# Side-chain changes in a minibinder against a bacterial ester cyclase

The target is a bacterial ester cyclase. Its binding site spans several strands, with an adjoining helix and loops, and mixes aromatic and aliphatic side chains with charged ones.

Target sequence: MTSSHIRAVVESFYADVWNRHDKSKIPALLRDNFTFRGSLGQAKVGHEGFGSYVDFVHSALASYRCDILDLVVEDSKAFARMRFSGIHRGEFFGYQPTSKPVEWLGSALFSFDGEKVADLWVLGDVYGLLQLLEKNAND

The binder has 63 residues and meets this surface with two helices.

Starting sequence: SEHEREERRLEARIPAKEREFIEVALRHHRGENTAEDEARLDEITEQHWSLVQQLIRHRKAAQ

A model of the two together, with the target as the first chain:
Amino acid sequence: MTSSHIRAVVESFYADVWNRHDKSKIPALLRDNFTFRGSLGQAKVGHEGFGSYVDFVHSALASYRCDILDLVVEDSKAFARMRFSGIHRGEFFGYQPTSKPVEWLGSALFSFDGEKVADLWVLGDVYGLLQLLEKNAND
Amino acid sequence: SEHEREERRLEARIPAKEREFIEVALRHHRGENTAEDEARLDEITEQHWSLVQQLIRHRKAAQ
């Protein structure tokens, strides 16, 4: 396992699974019992659980994108500083859609088991996101 | 008011939990992976989600 492989997996995870909404890439990138803890709450286990989470986010945010701002790889781990963005088209954090752009920053910690991602913890500036959603709702 | 004080309490705790996540995640990334650090990351994300849900419900109850 090389750091270039780890970078390629992280880049494909965001570019393919998230940004292209191509869930067919999940089995090559994530181990069968992959665990995910994200800013939207409940832990997800396995490919189907995570895939449903990806579907939900796209249903709430049109043109949703995960952009890697910085990526540091060490051994079998990767840490990414992220920007998340989209257009508010479905109910999100209890707010009705406004069709306005939303954007927030976050951090993602990846742990690998062999060539695949085993665990992922993501937490962002959700407070800032909630304030933006509230402001947009009142405009 | 009591409602406004509780709202401000929740609003302060959410970003504090977000800062704690960054600190623990960076420590975990740079150091040896321990079950303690992983359990702490799980706790932080669960507690954060709970606070977010409380704030959303608290704001809706005022409407």
């Amino acid at each position: 396992m090389t750091s270039s492989h780890i970078r390629a997996v992280v880049e494909s995870f965001y570019a393919d699974v998230w940004n292209r909404h191509d869930k067919s890439k999940i089995p090559a990138l994530l181990r069968d019992n992959f665990t995910f803890r994200g800013s939207l709450g409940q832990a997800k286990v396995g490919h189907e659980g995570f895939g449903s989470y990806v579907d939900f986010v796209h249903s709430a945010l049109a043109s949703y994108r995960c952009d890697i701002l910085d990526l540091v790889v060490e051994d079998s781990k990767a840490f990414a500083r992220m920007r998340f963005s989209g257009i508010h088209r479905g109910e999100f954090f209890g707010y009705q859609p406004t069709s306005k752009p939303v954007e927030w920053l976050g951090s993602a910690l990846f742990s690998f088991d062999g060539e695949k991602v085993a665990d992922l913890w993501v937490l962002g500036d959700v407070y800032g996101l909630l304030q933006l959603l509230e402001k947009n709702a009142n405009d | 008011s009591e409602h406004e004080r509780e709202e401000r309490r929740l609003e302060a705790r959410i970003p504090a939990k977000e800062r704690e996540f960054i600190e623990v995640a960076l420590r975990h990334h740079r150091g040896e992976n321990t079950a303690e650090d992983e359990a702490r990351l799980d706790e932080i994300t669960e507690q954060h989600w709970s606070l977010v849900q409380q704030l959303i419900r608290h704001r809706k109850a005022a409407q």

All structures and binding outcomes described here are computed, and none has been tested by experiment. Each variant is made from and compared with the parent, the best design up to that point.

## D42Q and W49I

All told, the D42Q/W49I variant is predicted to bind the target far more weakly. In the parent, Asp42 forms a salt bridge with target Arg37 and a hydrogen bond with Trp121, while binder Trp49 lies against target Leu40, Gly41 and Phe93. The variant cannot be placed reliably on the target. The lost charge, the lost aromatic surface or both may be responsible.

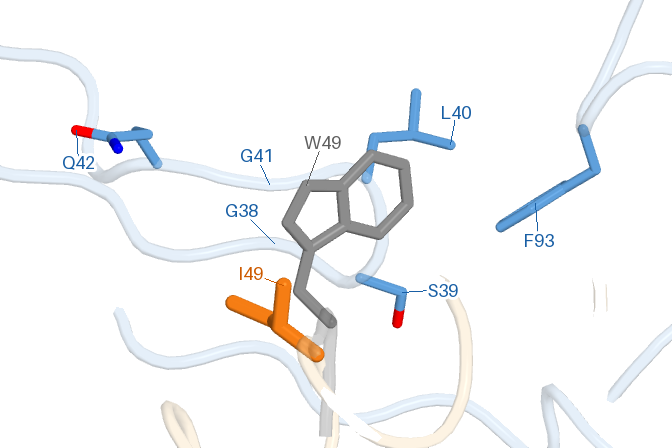
W49I near target Leu40, Gly41 and Phe93, with the old side chain gray, the new one orange and target residues blue. Here and below, any dashes link polar atoms that lie close in one sampled model; the text follows the consensus of the predictions, so the two can differ.

## I22P and I56V

With I22P and I56V, predicted binding goes up. Binder position 22 stays marginal, with proline grazing target Phe79 as well as Ser107. Binder Val56 keeps target Phe93 but gives up Leu130. Elsewhere, binder Glu18, Ala25 and Trp49 gain contacts with target Gly124, Phe79 and Gln42, respectively. Proline can bend a helix, so the binder may sit slightly differently, although neither mutation is isolated. Both are carried forward.

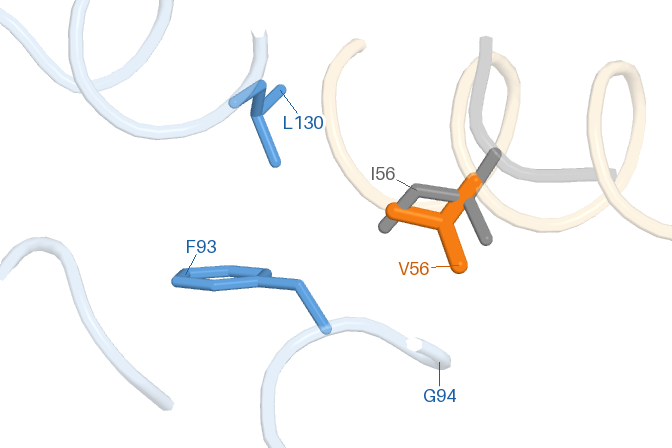
I56V beside target Phe93, Gly94 and Leu130.

## E11Y and H48V

If the binder undergoes E11Y and H48V, its complex is expected to form far less readily. The parent's Glu11 rests on target Tyr127, and its His48 on target Leu123 and Val126. No dependable bound arrangement emerges for the variant. Valine is short and a poor helix former, which may matter, but the added tyrosine could also contribute.

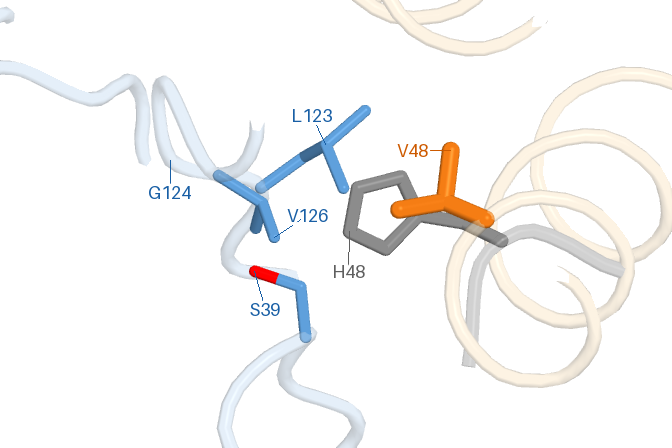
H48V near target Leu123, Gly124 and Val126.

## H29W and E38Y

Where H29W and E38Y are made, modelled affinity falls steeply. Binder Trp29 retains most of the histidine's strand contacts and adds a hydrogen bond to target Glu74, while binder Tyr38 still meets target Trp121. However, binder Glu18 loses target Leu123 and Gly124, and binder Phe21 loses target Ser107. The larger rings may displace the first helix.

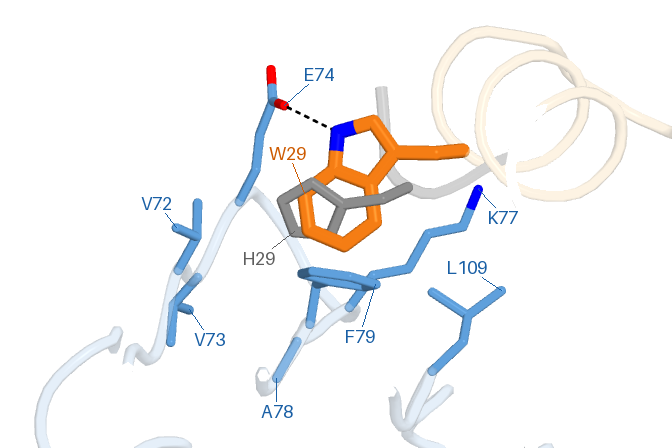
H29W among target Val72, Glu74, Lys77 and Phe79.

## E11A and K17N

Overall, the E11A/K17N variant is predicted to bind much as the parent does, and is not retained. Binder Ala11 still touches target Tyr127, and binder position 17 only brushes target Leu123 before and after. Neither original charge appears essential.

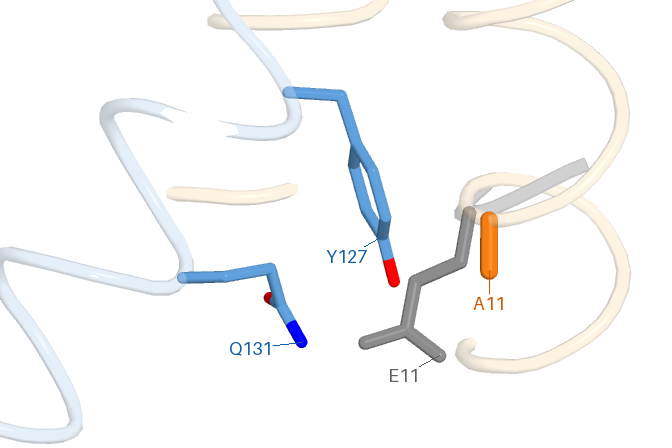
E11A beside target Tyr127 and Gln131.

## P15G and E18F

With P15G and E18F, computed binding goes down sharply. Binder Gly15 loses the proline's contact with target Tyr127. Binder Phe18 still lies along target Leu123, Gly124 and Asp125, but cannot reproduce the glutamate's hydrogen bonds to the backbone of target Val126 and Tyr127. Losing these bonds plausibly outweighs any relief from repulsion by Asp125, although glycine may also loosen the helix.

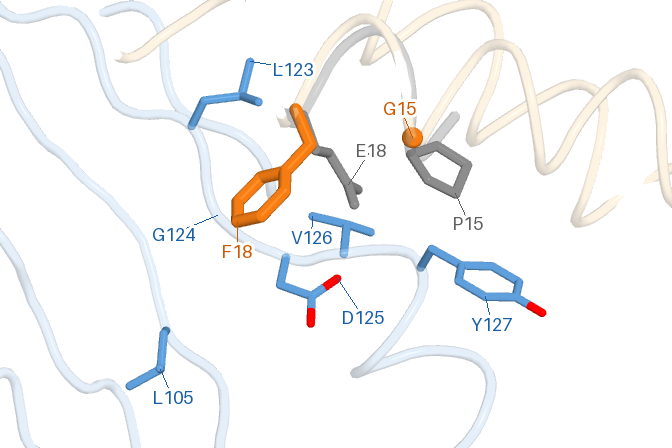
E18F and P15G near target Leu123, Asp125, Val126 and Tyr127.

## H29T and V56M

If the binder takes on H29T and V56M, the complex is predicted to form less readily. Binder Thr29 keeps target Lys77, Ala78 and Phe79 but no longer reaches Val72, Val73, Glu74 or Leu109. Binder Met56 meets target Phe93, as valine does. Reduced coverage of the strands is a plausible cause.

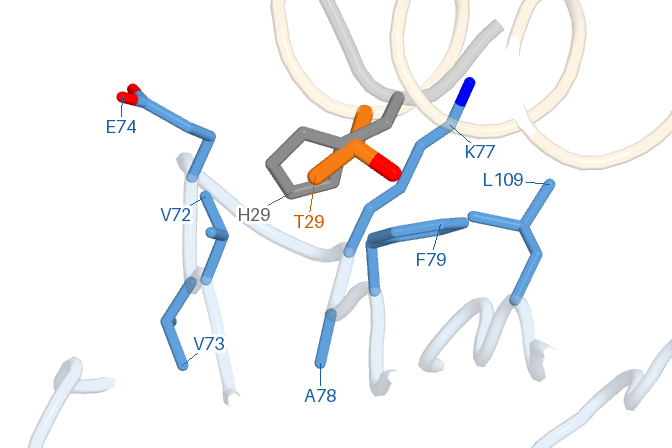
H29T with target Val72, Lys77, Phe79 and Leu109.

## H28Y and H29L

Where H28Y and H29L are introduced, predicted affinity climbs. Binder Tyr28 preserves a backbone hydrogen bond with target Lys77 and contact with Leu109, and now also packs against Lys77 and Trp121. Binder Leu29 loses target Val73 and Leu109 but still covers Val72, Glu74, Lys77, Ala78 and Phe79, a partly nonpolar patch that may suit leucine better than histidine. Binder Thr45 also gains target Trp121. Both mutations join the parent.

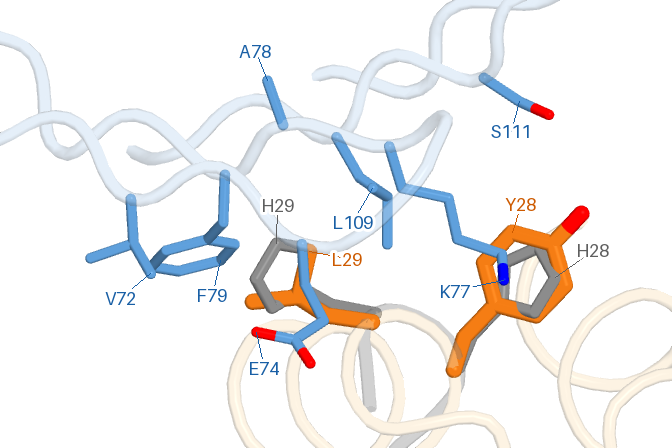
H28Y and H29L against target Val72, Lys77, Phe79 and Leu109.

## Y28I and H48L

On balance, the Y28I/H48L variant binds far more weakly in the model. Binder Ile28 loses target Trp121 and the hydrogen bond with Lys77, while binder Leu48 keeps target Leu123 but loses Val126. Binder Glu18 and Phe21 also shed contacts. Branched aliphatic groups may substitute poorly for a flat ring at one or both positions.

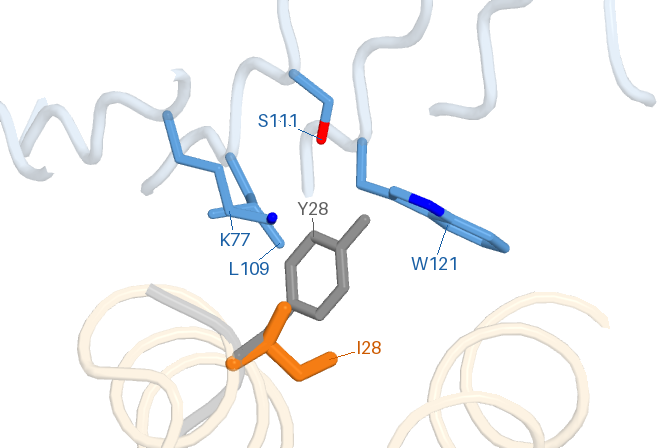
Y28I near target Lys77, Leu109 and Trp121.

## E18D and E46M

With E18D and E46M, expected binding drops a long way, and no reliable complex is obtained. The parent's Glu46 has no stable target contact, so suspicion falls on position 18. Aspartate keeps the charge but is one methylene shorter, perhaps too short to reach the backbone of target Val126 and Tyr127. An effect of the methionine cannot be excluded.

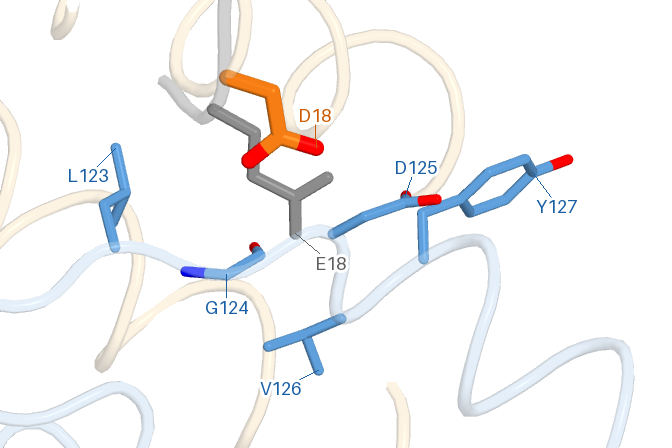
E18D beside target Asp125, Val126 and Tyr127.

## A25L and V56I

If A25L and V56I are introduced, the modelled complex forms much less readily. Binder Leu25 adds target Ser107 and Ala108 to the alanine's contacts with Phe79 and Leu109, and binder Ile56 regains target Leu130. Yet binder Phe21 loses target Ser107, and binder Tyr28 loses its bond with target Lys77. Since the starting design accommodates Ile56, crowding at position 25 seems the likelier explanation.

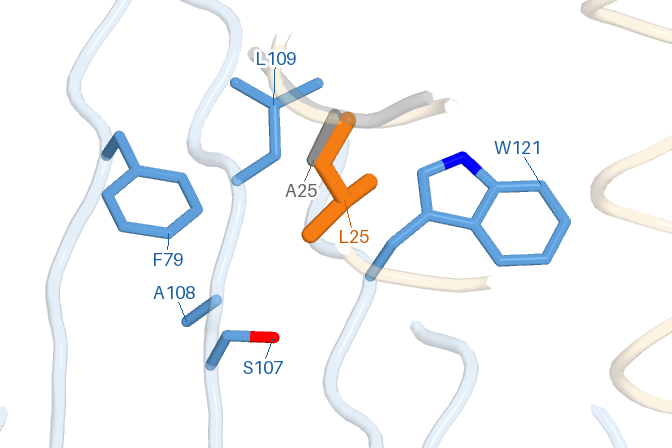
A25L among target Phe79, Ser107, Ala108 and Leu109.

## E11A and T34V

Where E11A and T34V are made, predicted affinity is essentially preserved, and the parent stands. Binder Ala11 again holds target Tyr127, while binder position 34 loses only a glancing contact with target Lys77. The contact of binder Glu18 with target Leu123 and the bond of binder Tyr28 with target Lys77 also disappear, so these losses need not be costly in themselves.

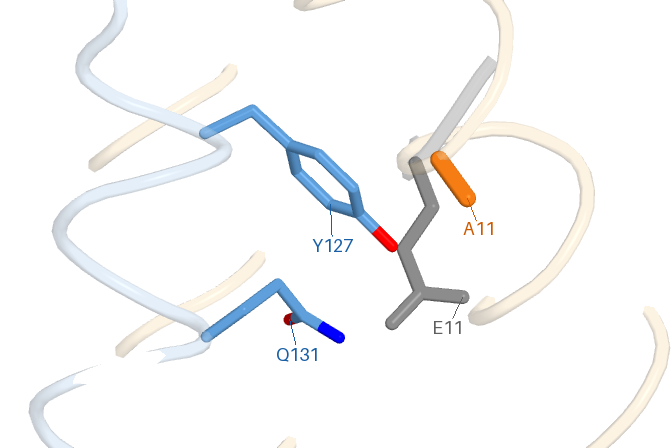
E11A with target Tyr127 and Gln131.

## P15I and Y28H

All told, the P15I/Y28H variant is expected to bind about as well as the parent, which is kept. Binder Ile15 maintains contact with target Tyr127. Binder His28 loses target Trp121 but retains Lys77, Leu109 and the backbone hydrogen bond. This hints that Leu29 supplies much of the earlier gain, though P15I prevents a clean attribution.

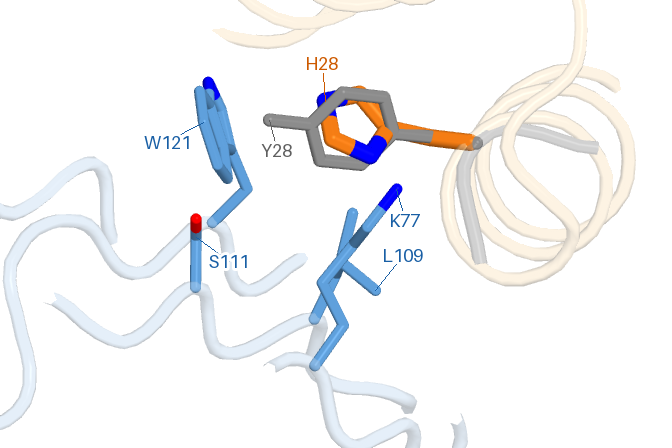
Y28H near target Lys77, Leu109 and Trp121.

## L41R and D42Q

With L41R and D42Q, predicted binding goes down. Binder Arg41 forms a salt bridge with target Asp119 but also approaches the like-charged target Arg37. Binder Gln42 lacks the aspartate's salt bridge to Arg37 and hydrogen bond to target Trp121, and binder Tyr28 parts from target Lys77 and Trp121. The new ion pair apparently does not offset these costs.

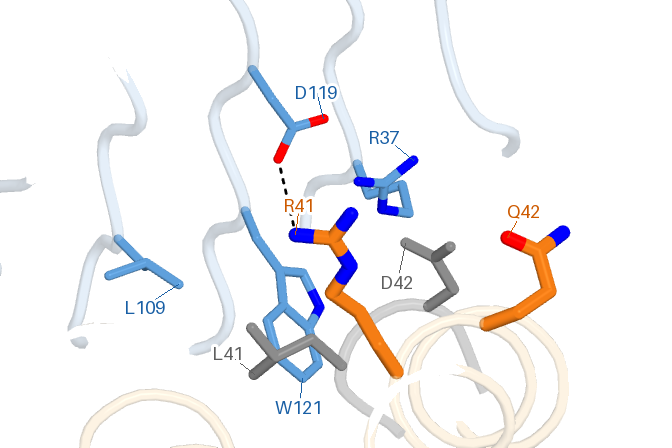
L41R and D42Q beside target Arg37, Asp119 and Trp121.

## E18D and L29Y

If the binder undergoes E18D and L29Y, its complex is predicted to form far less readily. The variant has no trustworthy placement, so its contacts cannot explain the result. The recurrence with E18D strengthens the case that reach matters at binder position 18, although tyrosine might also crowd the patch around target Phe79.

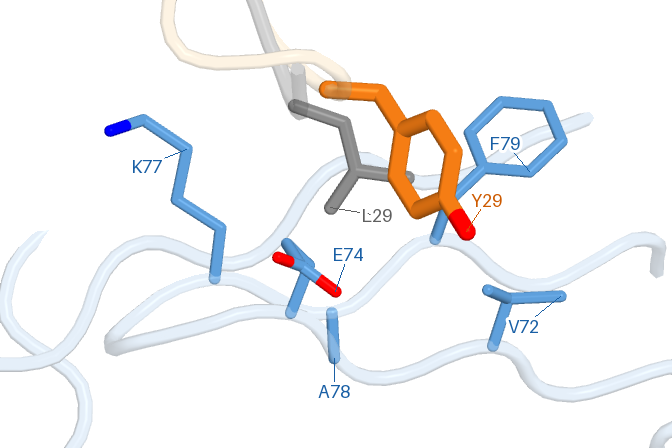
L29Y among target Val72, Glu74, Lys77 and Phe79.

## E18L and R59E

Where E18L and R59E are made, computed affinity falls sharply. Binder Leu18 touches target Leu123 and Asp125 but offers no hydrogen bonds to the neighbouring backbone. Binder Glu59 bonds to target Tyr127, whereas the arginine bonds to Tyr95 and Gln131. The result fits a need for glutamate at position 18, though the charge reversal may contribute.

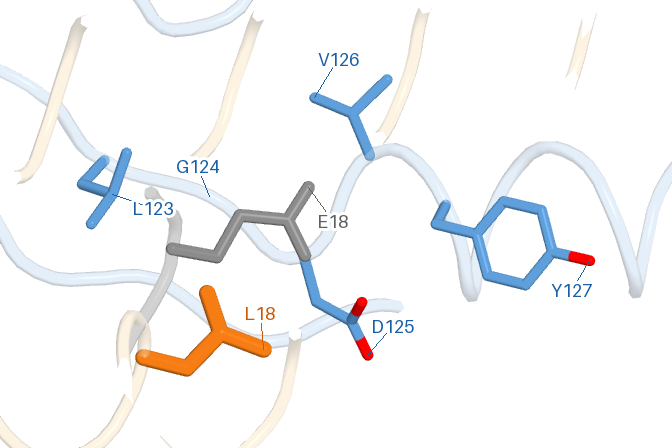
E18L near target Leu123, Asp125, Val126 and Tyr127.

## The design with I22P, H28Y, H29L and I56V

The best design carries I22P, H28Y, H29L and I56V. It is predicted to bind far better than the starting sequence, and its interface is modelled with confidence.

Final sequence: SEHEREERRLEARIPAKEREFPEVALRYLRGENTAEDEARLDEITEQHWSLVQQLVRHRKAAQ

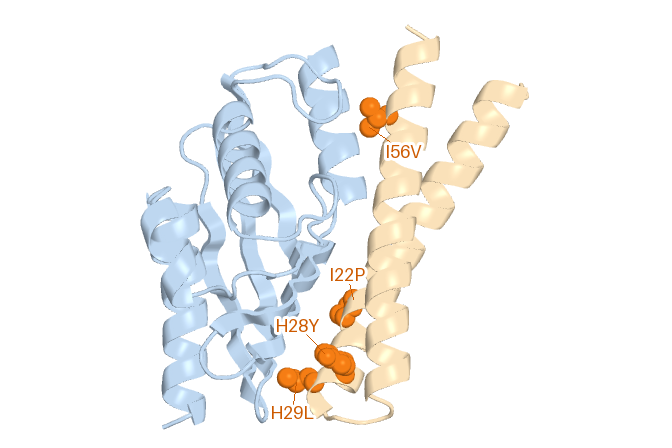
The final complex, with the target pale blue, the binder pale orange and the side chains changed by I22P, H28Y, H29L and I56V as orange spheres.

Because the mutations come in pairs, preferences at single positions remain inferences. On the binder's first helix, the predictions favor glutamate at 18, bonded to the backbone of target Val126 and Tyr127; every variant replacing it fares far worse. They also favor a small residue at 25, tyrosine or histidine at 28, and leucine at 29 against the target's strands. Binder Phe21, never varied, covers target Trp121 and Leu123. Binder position 11 tolerates alanine and position 15 isoleucine, both still touching target Tyr127.

On the second helix, the predictions favor keeping Asp42 opposite target Arg37, His48 against target Leu123 and Val126, Trp49 on the target's loops, and Arg59 bonded to target Tyr95 and Gln131. Binder Val56 is favored together with Pro22. The changes to avoid are a shorter or nonpolar side chain at 18, neutralizing 42, branched aliphatic residues at 48, and excess bulk at 25 or 29, where new local interactions accompany weaker predicted binding.